A phenylalanine at the very end of the chain marks this site on profilin, an actin-binding protein. It shares the surface with tryptophans and tyrosines, and an 85-residue helical minibinder lies across them.

Target: MSWQSYIDQSLLGTGQVAKAAIHGMDGSAWATSKGFKVTSDQVLKIVNAFNTGTLAEFYTSGMYIGTETTESGTEQEIKYKFIKQNGKAFYVKEGDTGACIFKTNTCLIIAVYEDGMQAGNCNDVVEKLGEYLLECNF

Starting binder: QSEEELEMPEEDYETFLKYVKEDEELSKLYEKFEKTKDPKVAEKIMERMVEIARTDPEKAPDFAIFALAFKYMIKELAREAKASQ

The predicted pose of the binder on its target:
Amino acid sequence: MSWQSYIDQSLLGTGQVAKAAIHGMDGSAWATSKGFKVTSDQVLKIVNAFNTGTLAEFYTSGMYIGTETTESGTEQEIKYKFIKQNGKAFYVKEGDTGACIFKTNTCLIIAVYEDGMQAGNCNDVVEKLGEYLLECNF
Amino acid sequence: QSEEELEMPEEDYETFLKYVKEDEELSKLYEKFEKTKDPKVAEKIMERMVEIARTDPEKAPDFAIFALAFKYMIKELAREAKASQ
Repeated sequence: MSWQSYIDQSLLGTGQVAKAAIHGMDGSAWATSKGFKVTSDQVLKIVNAFNTGTLAEFYTSGMYIGTETTESGTEQEIKYKFIKQNGKAFYVKEGDTGACIFKTNTCLIIAVYEDGMQAGNCNDVVEKLGEYLLECNF
Repeated sequence: QSEEELEMPEEDYETFLKYVKEDEELSKLYEKFEKTKDPKVAEKIMERMVEIARTDPEKAPDFAIFALAFKYMIKELAREAKASQ
């Protein structure tokens, strides 16, 4: 089973996740859903926050996950408000959308829910995959 | 036939075999597992794969997939053993 299959079947296929990506601790993408682009810089900032426990910037300036193309054709980062964490995951929101970022030993699982989806259901789906990787010590 | 008990795409299995050949410890463990199907050897294979993934980030995505496929195979072997009782 490929990483793209985990994205498509275990995350998107649940109907609880609109976009998903899996990135290594070095910031590199392992797989991503169509049209979702999380940059290595965005990932490395999140990894550093997990590793250091330093979250103050996220509370004051938000967390950036993914990019979108504006009407003028430029790319902009998408900003989310930092809501909470539990040592293994960060939870963020922007209006009716939000994200769960789960850290394993080797990767981040990043999932975005959108209008019509519930944050708790998205979180449960992401945490299930993340805990499965942790059971394998990955 | 037993070599195909790992449920993964052929391209991933070819990559797995290349990585197994590149690591002397993993090669020895995998050869022993092929002969014995011993769950304790399988556990050591899993531990070695995790160790490689933590020290070589470029191999991490491949070794995580191998570990997940290997864990699934171990669970299926245990299930089949129970069904044979």

All structures and outcomes here are computed: we infer each mutation's effect from a predicted interface, without measurement. Mutations are always in the binder, and each variant is built on and compared with the current lead, the best design so far.

## Variant 1: M46V/V50F

Problem: In the binder's fourth helix, Met46 touches the target's Cys136, and Val50 meets its Asn137 and Phe138. After M46V/V50F, how well should this binder bind?

Solution: Probably far less well. No reliable pose emerges. Valine may fall short of Cys136, or phenylalanine may crowd the target's tail, but the pair cannot tell us which.

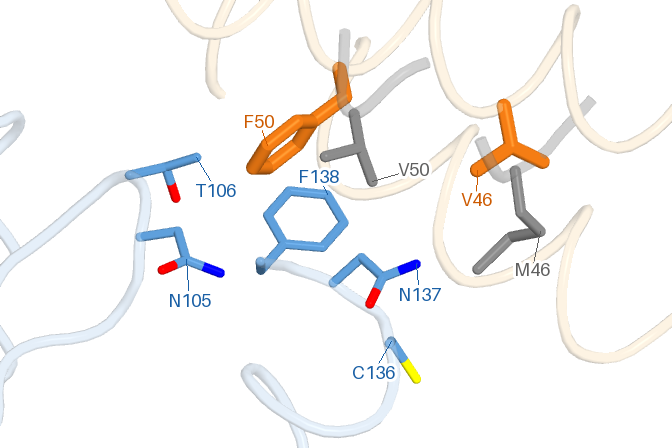
M46V/V50F near the target's Cys136, Asn137 and Phe138, with old side chains gray, new ones orange and target residues blue. Throughout, dashed lines are the polar contacts of just the one model drawn; only those that persist from model to model count as bonds in the text.

## Variant 2: F63E

Problem: The binder's Phe63, in the fifth helix, rests against the target's Phe138. What's the predicted binding verdict on F63E?

Solution: Strongly unfavorable, and the binder's placement becomes uncertain. Glutamate likely removes an aromatic partner and puts a charge where water is scarce.

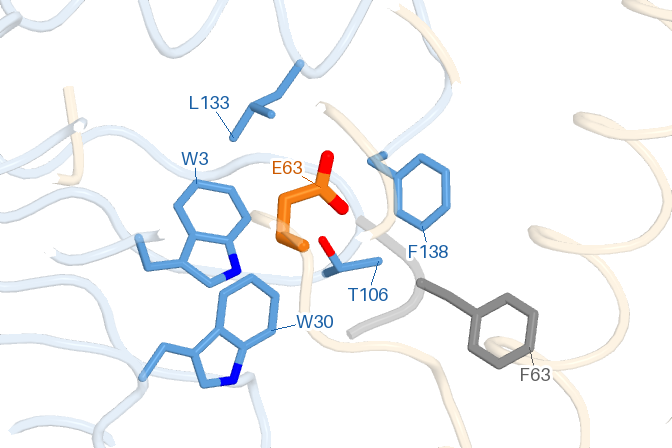
F63E laid onto the earlier pose, near the target's Trp3, Trp30 and Phe138.

## Variant 3: A64R/L68E

Problem: Along the same helix, Ala64 meets the target's Trp3, Trp30 and Phe138, while Leu68 meets its Trp3, Tyr6, Tyr132 and Leu133. Tighter or looser predicted binding after A64R/L68E?

Solution: Much looser, with no dependable pose. Both mutations bring charge to a hydrophobic surface, and arginine needs far more room than alanine. Either could be responsible.

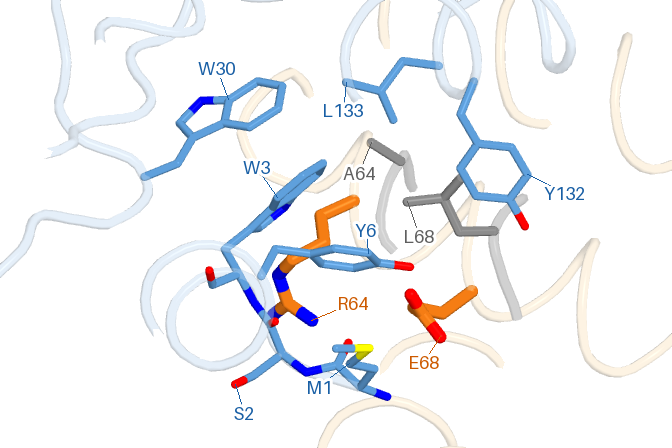
A64R/L68E laid onto the earlier pose, among the target's Trp3, Tyr6, Trp30 and Tyr132.

## Variant 4: L68Y

Problem: The binder's Leu68 bridges the helices at the two ends of the target, touching Trp3 and Tyr6 on one and Tyr132 and Leu133 on the other. After L68Y, how well should it bind?

Solution: Probably less well. The model finds no convincing arrangement, perhaps because this particular binder cannot seat the longer, rigid ring.

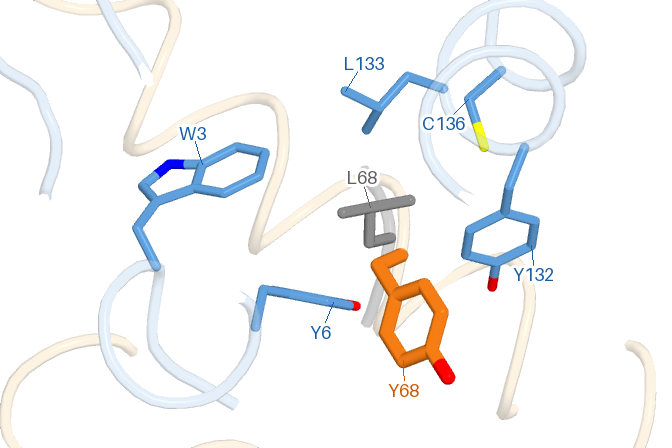
L68Y laid onto the earlier pose, beside the target's Trp3, Tyr6, Tyr132 and Leu133.

## Variant 5: E10K/L68Y

Problem: Glu10, in the binder's second helix, has no steady target contact, while Leu68 lies among the target's aromatic rings. What's the predicted verdict on E10K/L68Y?

Solution: Unfavorable: weaker binding is expected, and the pose is unresolved. Reversing the charge at position 10 does not appear to offset the tyrosine.

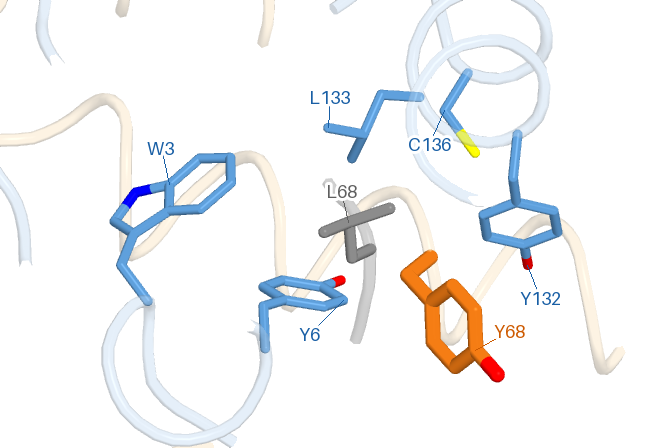
L68Y near the target's Trp3, Tyr6, Tyr132 and Leu133.

## Variant 6: K71R

Problem: Further along the binder's fifth helix, Lys71 lies against the target's Tyr132 and Cys136. Tighter or looser after K71R?

Solution: Tighter, by prediction, so K71R enters the current lead. Arg71 touches only Cys136, but the binder's Met49 now reaches the target's Phe138, and its Ile65 the target's Met1. Arginine keeps the charge while offering a broader, flatter tip, which may let the binder settle more snugly.

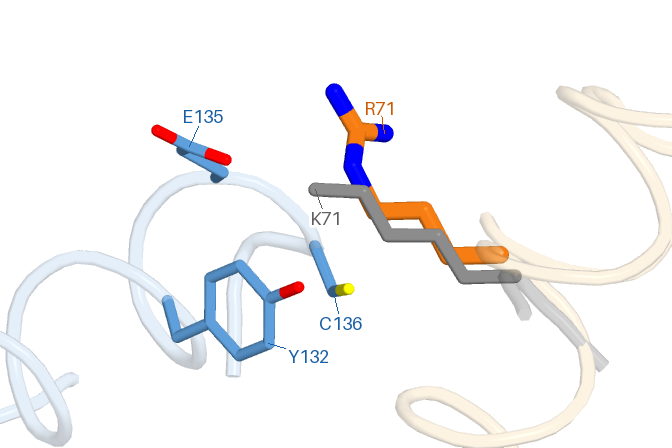
K71R beside the target's Tyr132, Glu135 and Cys136.

## Variant 7: L68Y with Arg71 present

Problem: The binder's Leu68, which started against the target's Trp3, Tyr6, Tyr132 and Leu133, now has Arg71 one turn away. After L68Y, how well should this binder bind?

Solution: Probably far less well than the current lead. No trustworthy pose appears, so Arg71 alone does not seem to accommodate the ring.

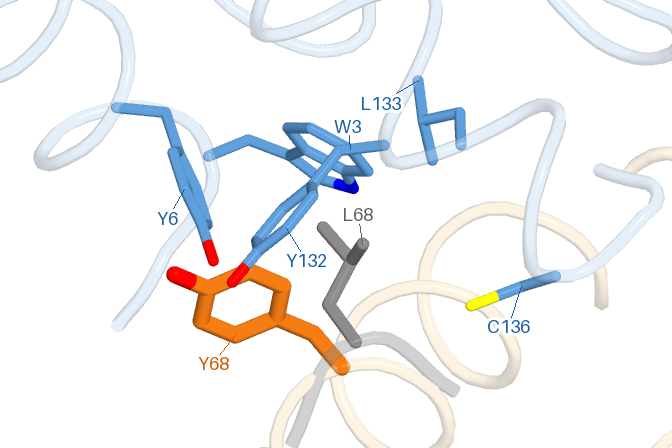
L68Y laid onto the earlier pose, near the target's Trp3, Tyr6, Tyr132 and Leu133.

## Variant 8: R71A

Problem: The binder's Arg71 leans on the target's Cys136. What's the predicted binding verdict on R71A?

Solution: Strongly unfavorable, and the model cannot place the binder with confidence. Alanine gives up both reach and positive charge, and either may matter near the target's Cys136 and acidic Glu135.

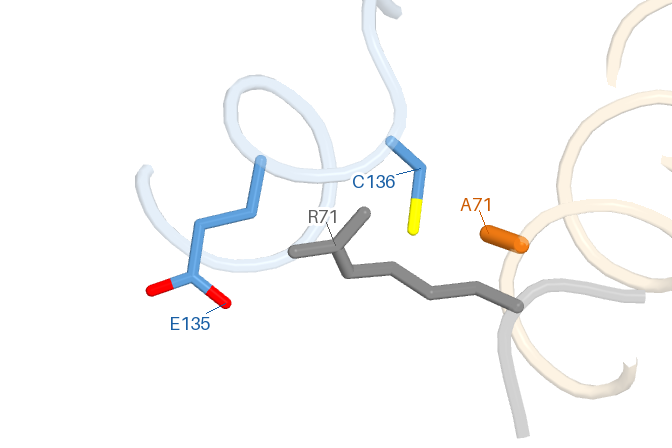
R71A near the target's Glu135 and Cys136.

## Variant 9: D62Y

Problem: Asp62 sits early in the binder's fifth helix, with no consistent target contact. Tighter or looser after D62Y?

Solution: Tighter in the model, and D62Y is carried forward. Tyr62 makes no steady contact either. Elsewhere, the binder's Arg54 rests on the target's Asn105 and hydrogen-bonds to its Asn137 backbone, while Met49 leaves the target's Phe138 and Ile65 leaves its Tyr6. The effect is presumably indirect, and the contacts do not explain it.

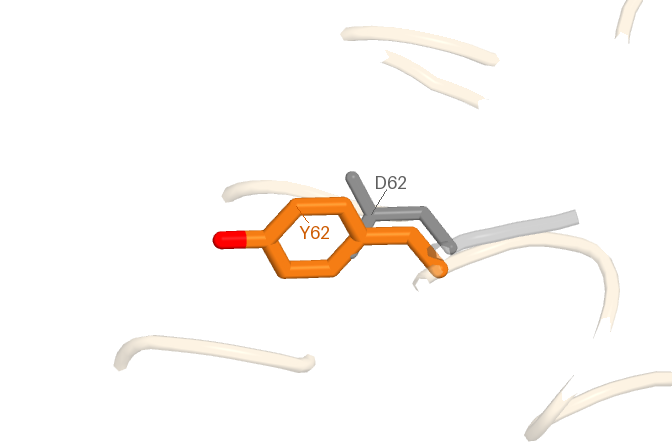
D62Y, with no target residue close enough to be drawn.

## Variant 10: L68F

Problem: In the current lead, Leu68 touches the target's Trp3, Tyr6, Tyr132 and Leu133, and its backbone hydrogen-bonds to Tyr132. After L68F, how well should this binder bind?

Solution: Probably far less well. The pose shifts, leaving Phe68 on just the target's Tyr132 and Glu135. The binder's Asp12 gains a hydrogen bond to the target's Met1, and Pro57 reaches its Trp3 and Trp30, but Glu7, Pro9 and Arg54 lose their contacts with the target's Met1, Ser2 and Asn105, respectively. Hydrophobicity alone is apparently not enough: this ring no longer bridges the two helices.

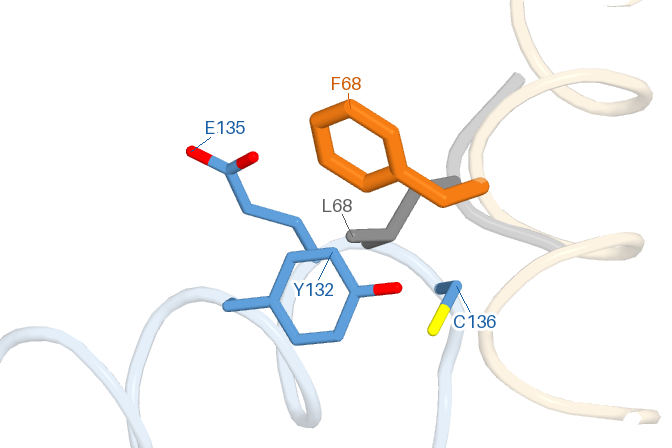
L68F with the old binder laid onto the new pose, near the target's Tyr132, Glu135 and Cys136.

## Variant 11: E4D

Problem: Glu4, in the binder's first helix, has no lasting contact with the target. What's the predicted verdict on E4D?

Solution: Indifferent: no real change, and the current lead stands. Asp4 also stays free of steady contacts, so shortening this acid probably disturbs little.

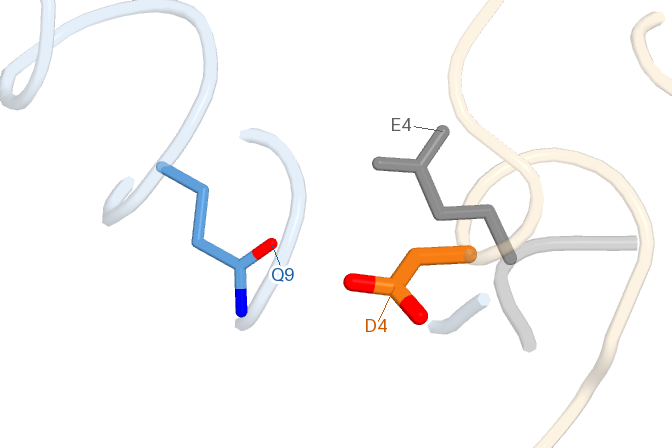
E4D near the target's Gln9.

## Variant 12: R54L

Problem: Arg54, in the binder's fourth helix, touches the target's Asn105 and hydrogen-bonds to its Asn137 backbone. Tighter or looser predicted binding after R54L?

Solution: Neither, really, and Arg54 stays. Leucine keeps the Asn105 contact but cannot form the hydrogen bond. That bond may be worth little, as is common where water competes for the same partners.

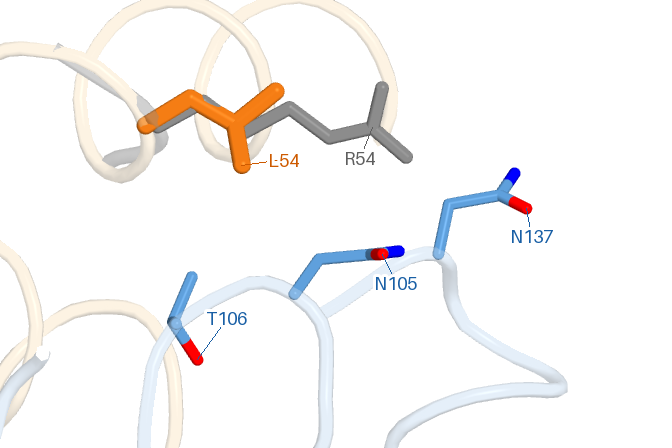
R54L beside the target's Asn105, Thr106 and Asn137.

## Variant 13: L68D

Problem: The binder's Leu68 covers the target's Trp3, Tyr6, Tyr132 and Leu133. After L68D, how well should it bind?

Solution: Probably far less well, with no settled pose. Aspartate is short, charged and a poor helix former, so it likely leaves this greasy patch uncovered.

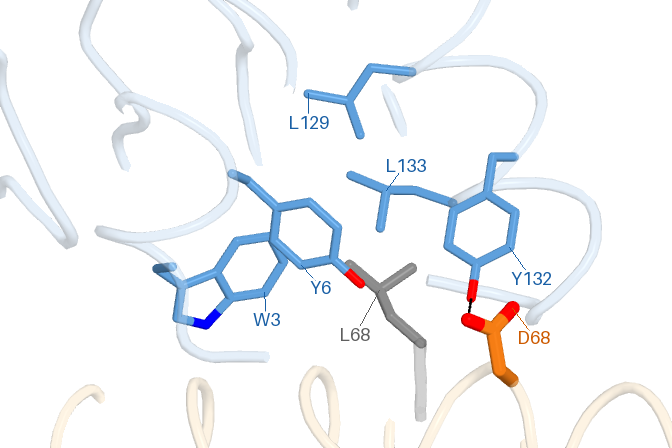
L68D among the target's Trp3, Tyr6, Leu129, Tyr132 and Leu133.

## Variant 14: D12P/R71K

Problem: Asp12, in the binder's second helix, just grazes the target's Ser2, while Arg71 now touches its Tyr132 and Cys136. What's the predicted verdict on D12P/R71K?

Solution: Strongly unfavorable, and the pose is in doubt. Lysine undoes an earlier gain, though the starting binder docked with it, and proline may distort the second helix. We cannot separate the two effects.

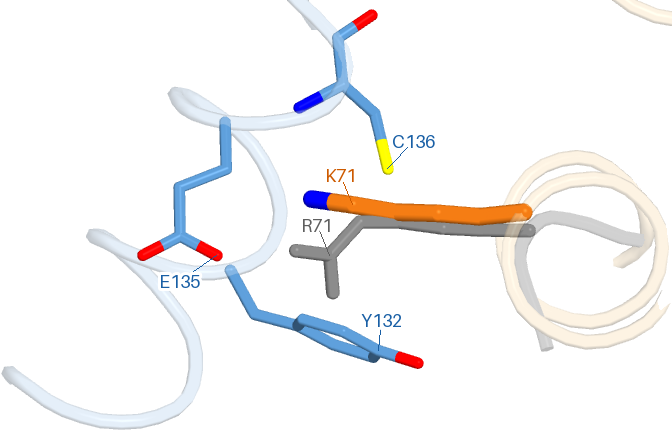
R71K laid onto the earlier pose, near the target's Tyr132, Glu135 and Cys136.

## Variant 15: A67I

Problem: Ala67, in the binder's fifth helix, sits against the target's Phe138. Tighter or looser after A67I?

Solution: Much looser, the model suggests, and it offers no firm pose. The branched side chain probably crowds Phe138 where a methyl group fits.

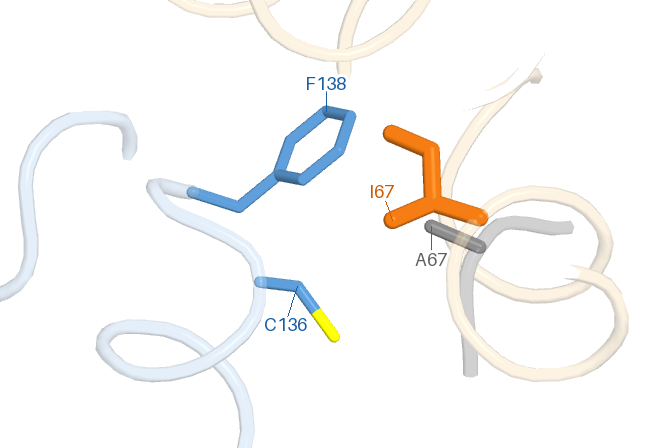
A67I laid onto the earlier pose, beside the target's Cys136 and Phe138.

## Variant 16: P57S/L68Y

Problem: Pro57, in the loop before the binder's fifth helix, touches the target's Asp26. Leu68 meets its Trp3, Tyr6, Tyr132 and Leu133. After P57S/L68Y, how well should this binder bind?

Solution: Probably better, and both mutations join the current lead. Ser57 keeps the Asp26 contact and adds a hydrogen bond to it. Tyr68 spans the target's Met1, Tyr6, Leu129 and Tyr132. The target's Tyr132 now hydrogen-bonds to the backbone of binder Ala67 instead of residue 68 and gains a contact with binder Lys75, while Arg71 leaves the target's Cys136.

Why does tyrosine fit here? A more flexible, newly anchored loop may let the helix adjust. But P57S is never tested alone, and the earlier L68Y variants also lack Tyr62, so neither mutation can claim the credit.

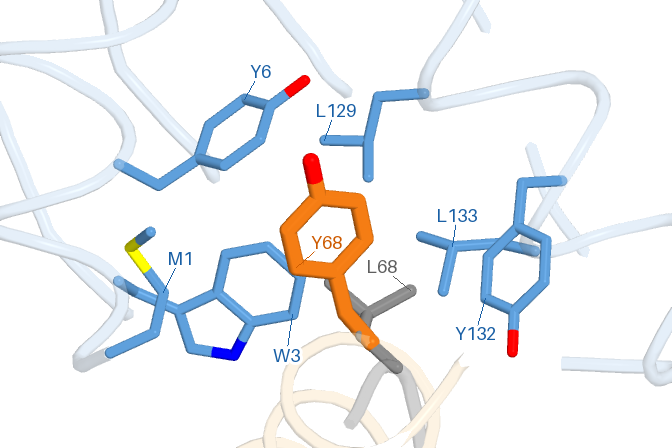
L68Y among the target's Met1, Tyr6, Leu129 and Tyr132.

## Variant 17: A60D

Problem: Ala60, at the start of the binder's fifth helix, rests on the target's Trp30. What's the predicted binding verdict on A60D?

Solution: Strongly unfavorable, with no credible placement. Pressing a carboxylate against the indole ring likely strips it of water with little in return.

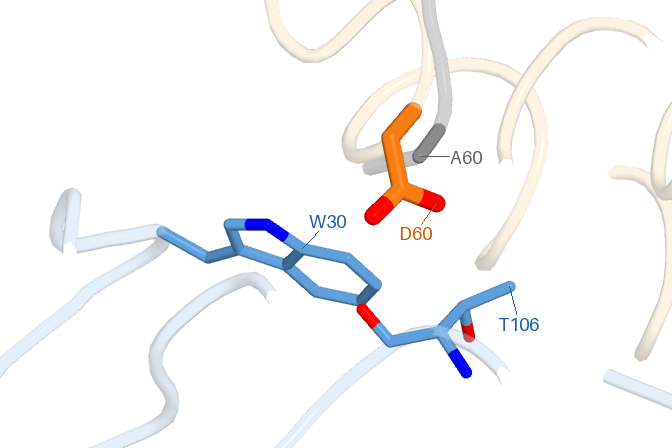
A60D laid onto the earlier pose, near the target's Trp30 and Thr106.

## What this target wants

The best design is variant 16, carrying P57S/D62Y/L68Y/K71R. Its modelled interface is confident, and it is predicted to bind far better than the starting binder.

Final binder: QSEEELEMPEEDYETFLKYVKEDEELSKLYEKFEKTKDPKVAEKIMERMVEIARTDSEKAPYFAIFAYAFRYMIKELAREAKASQ

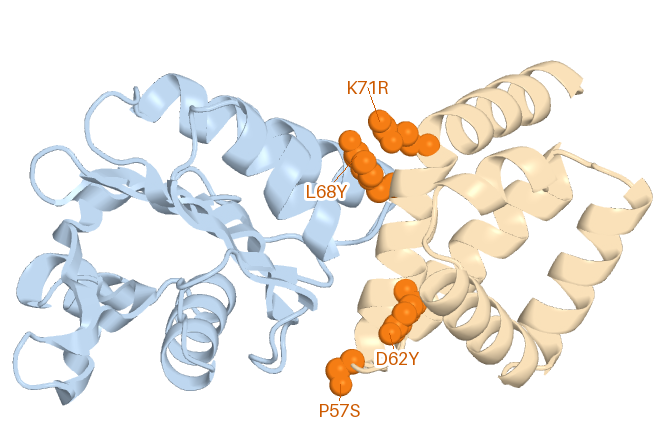
The final complex, with the target pale blue, the binder pale orange and the side chains that differ from the start as orange spheres.

The predictions favor a nonpolar helix face over the target's Trp3, Trp30 and Phe138. On the binder, that means small side chains at 60 and 67, an aromatic at 63 and probably alanine at 64. Met46, Met49, Val50 and Ala53 complete the packing around the target's tail, while Pro61 and Ile65 meet its first residues.

Binder position 68 does best when it bridges the target's two terminal helices, with leucine, or with tyrosine in the company of Ser57 and Tyr62. At the rim, the predictions favor arginine at 71 and, in that same combination, a serine at 57 that hydrogen-bonds to the target's Asp26. Positions 4 and 54 tolerate the substitutions tried.

They disfavor acids at 60, 63 and 68, added bulk at 67, alanine at 71 and the M46V/V50F pair. They also warn against assuming that a ring at 68 will fit, since its predicted value depends on the rest of the binder.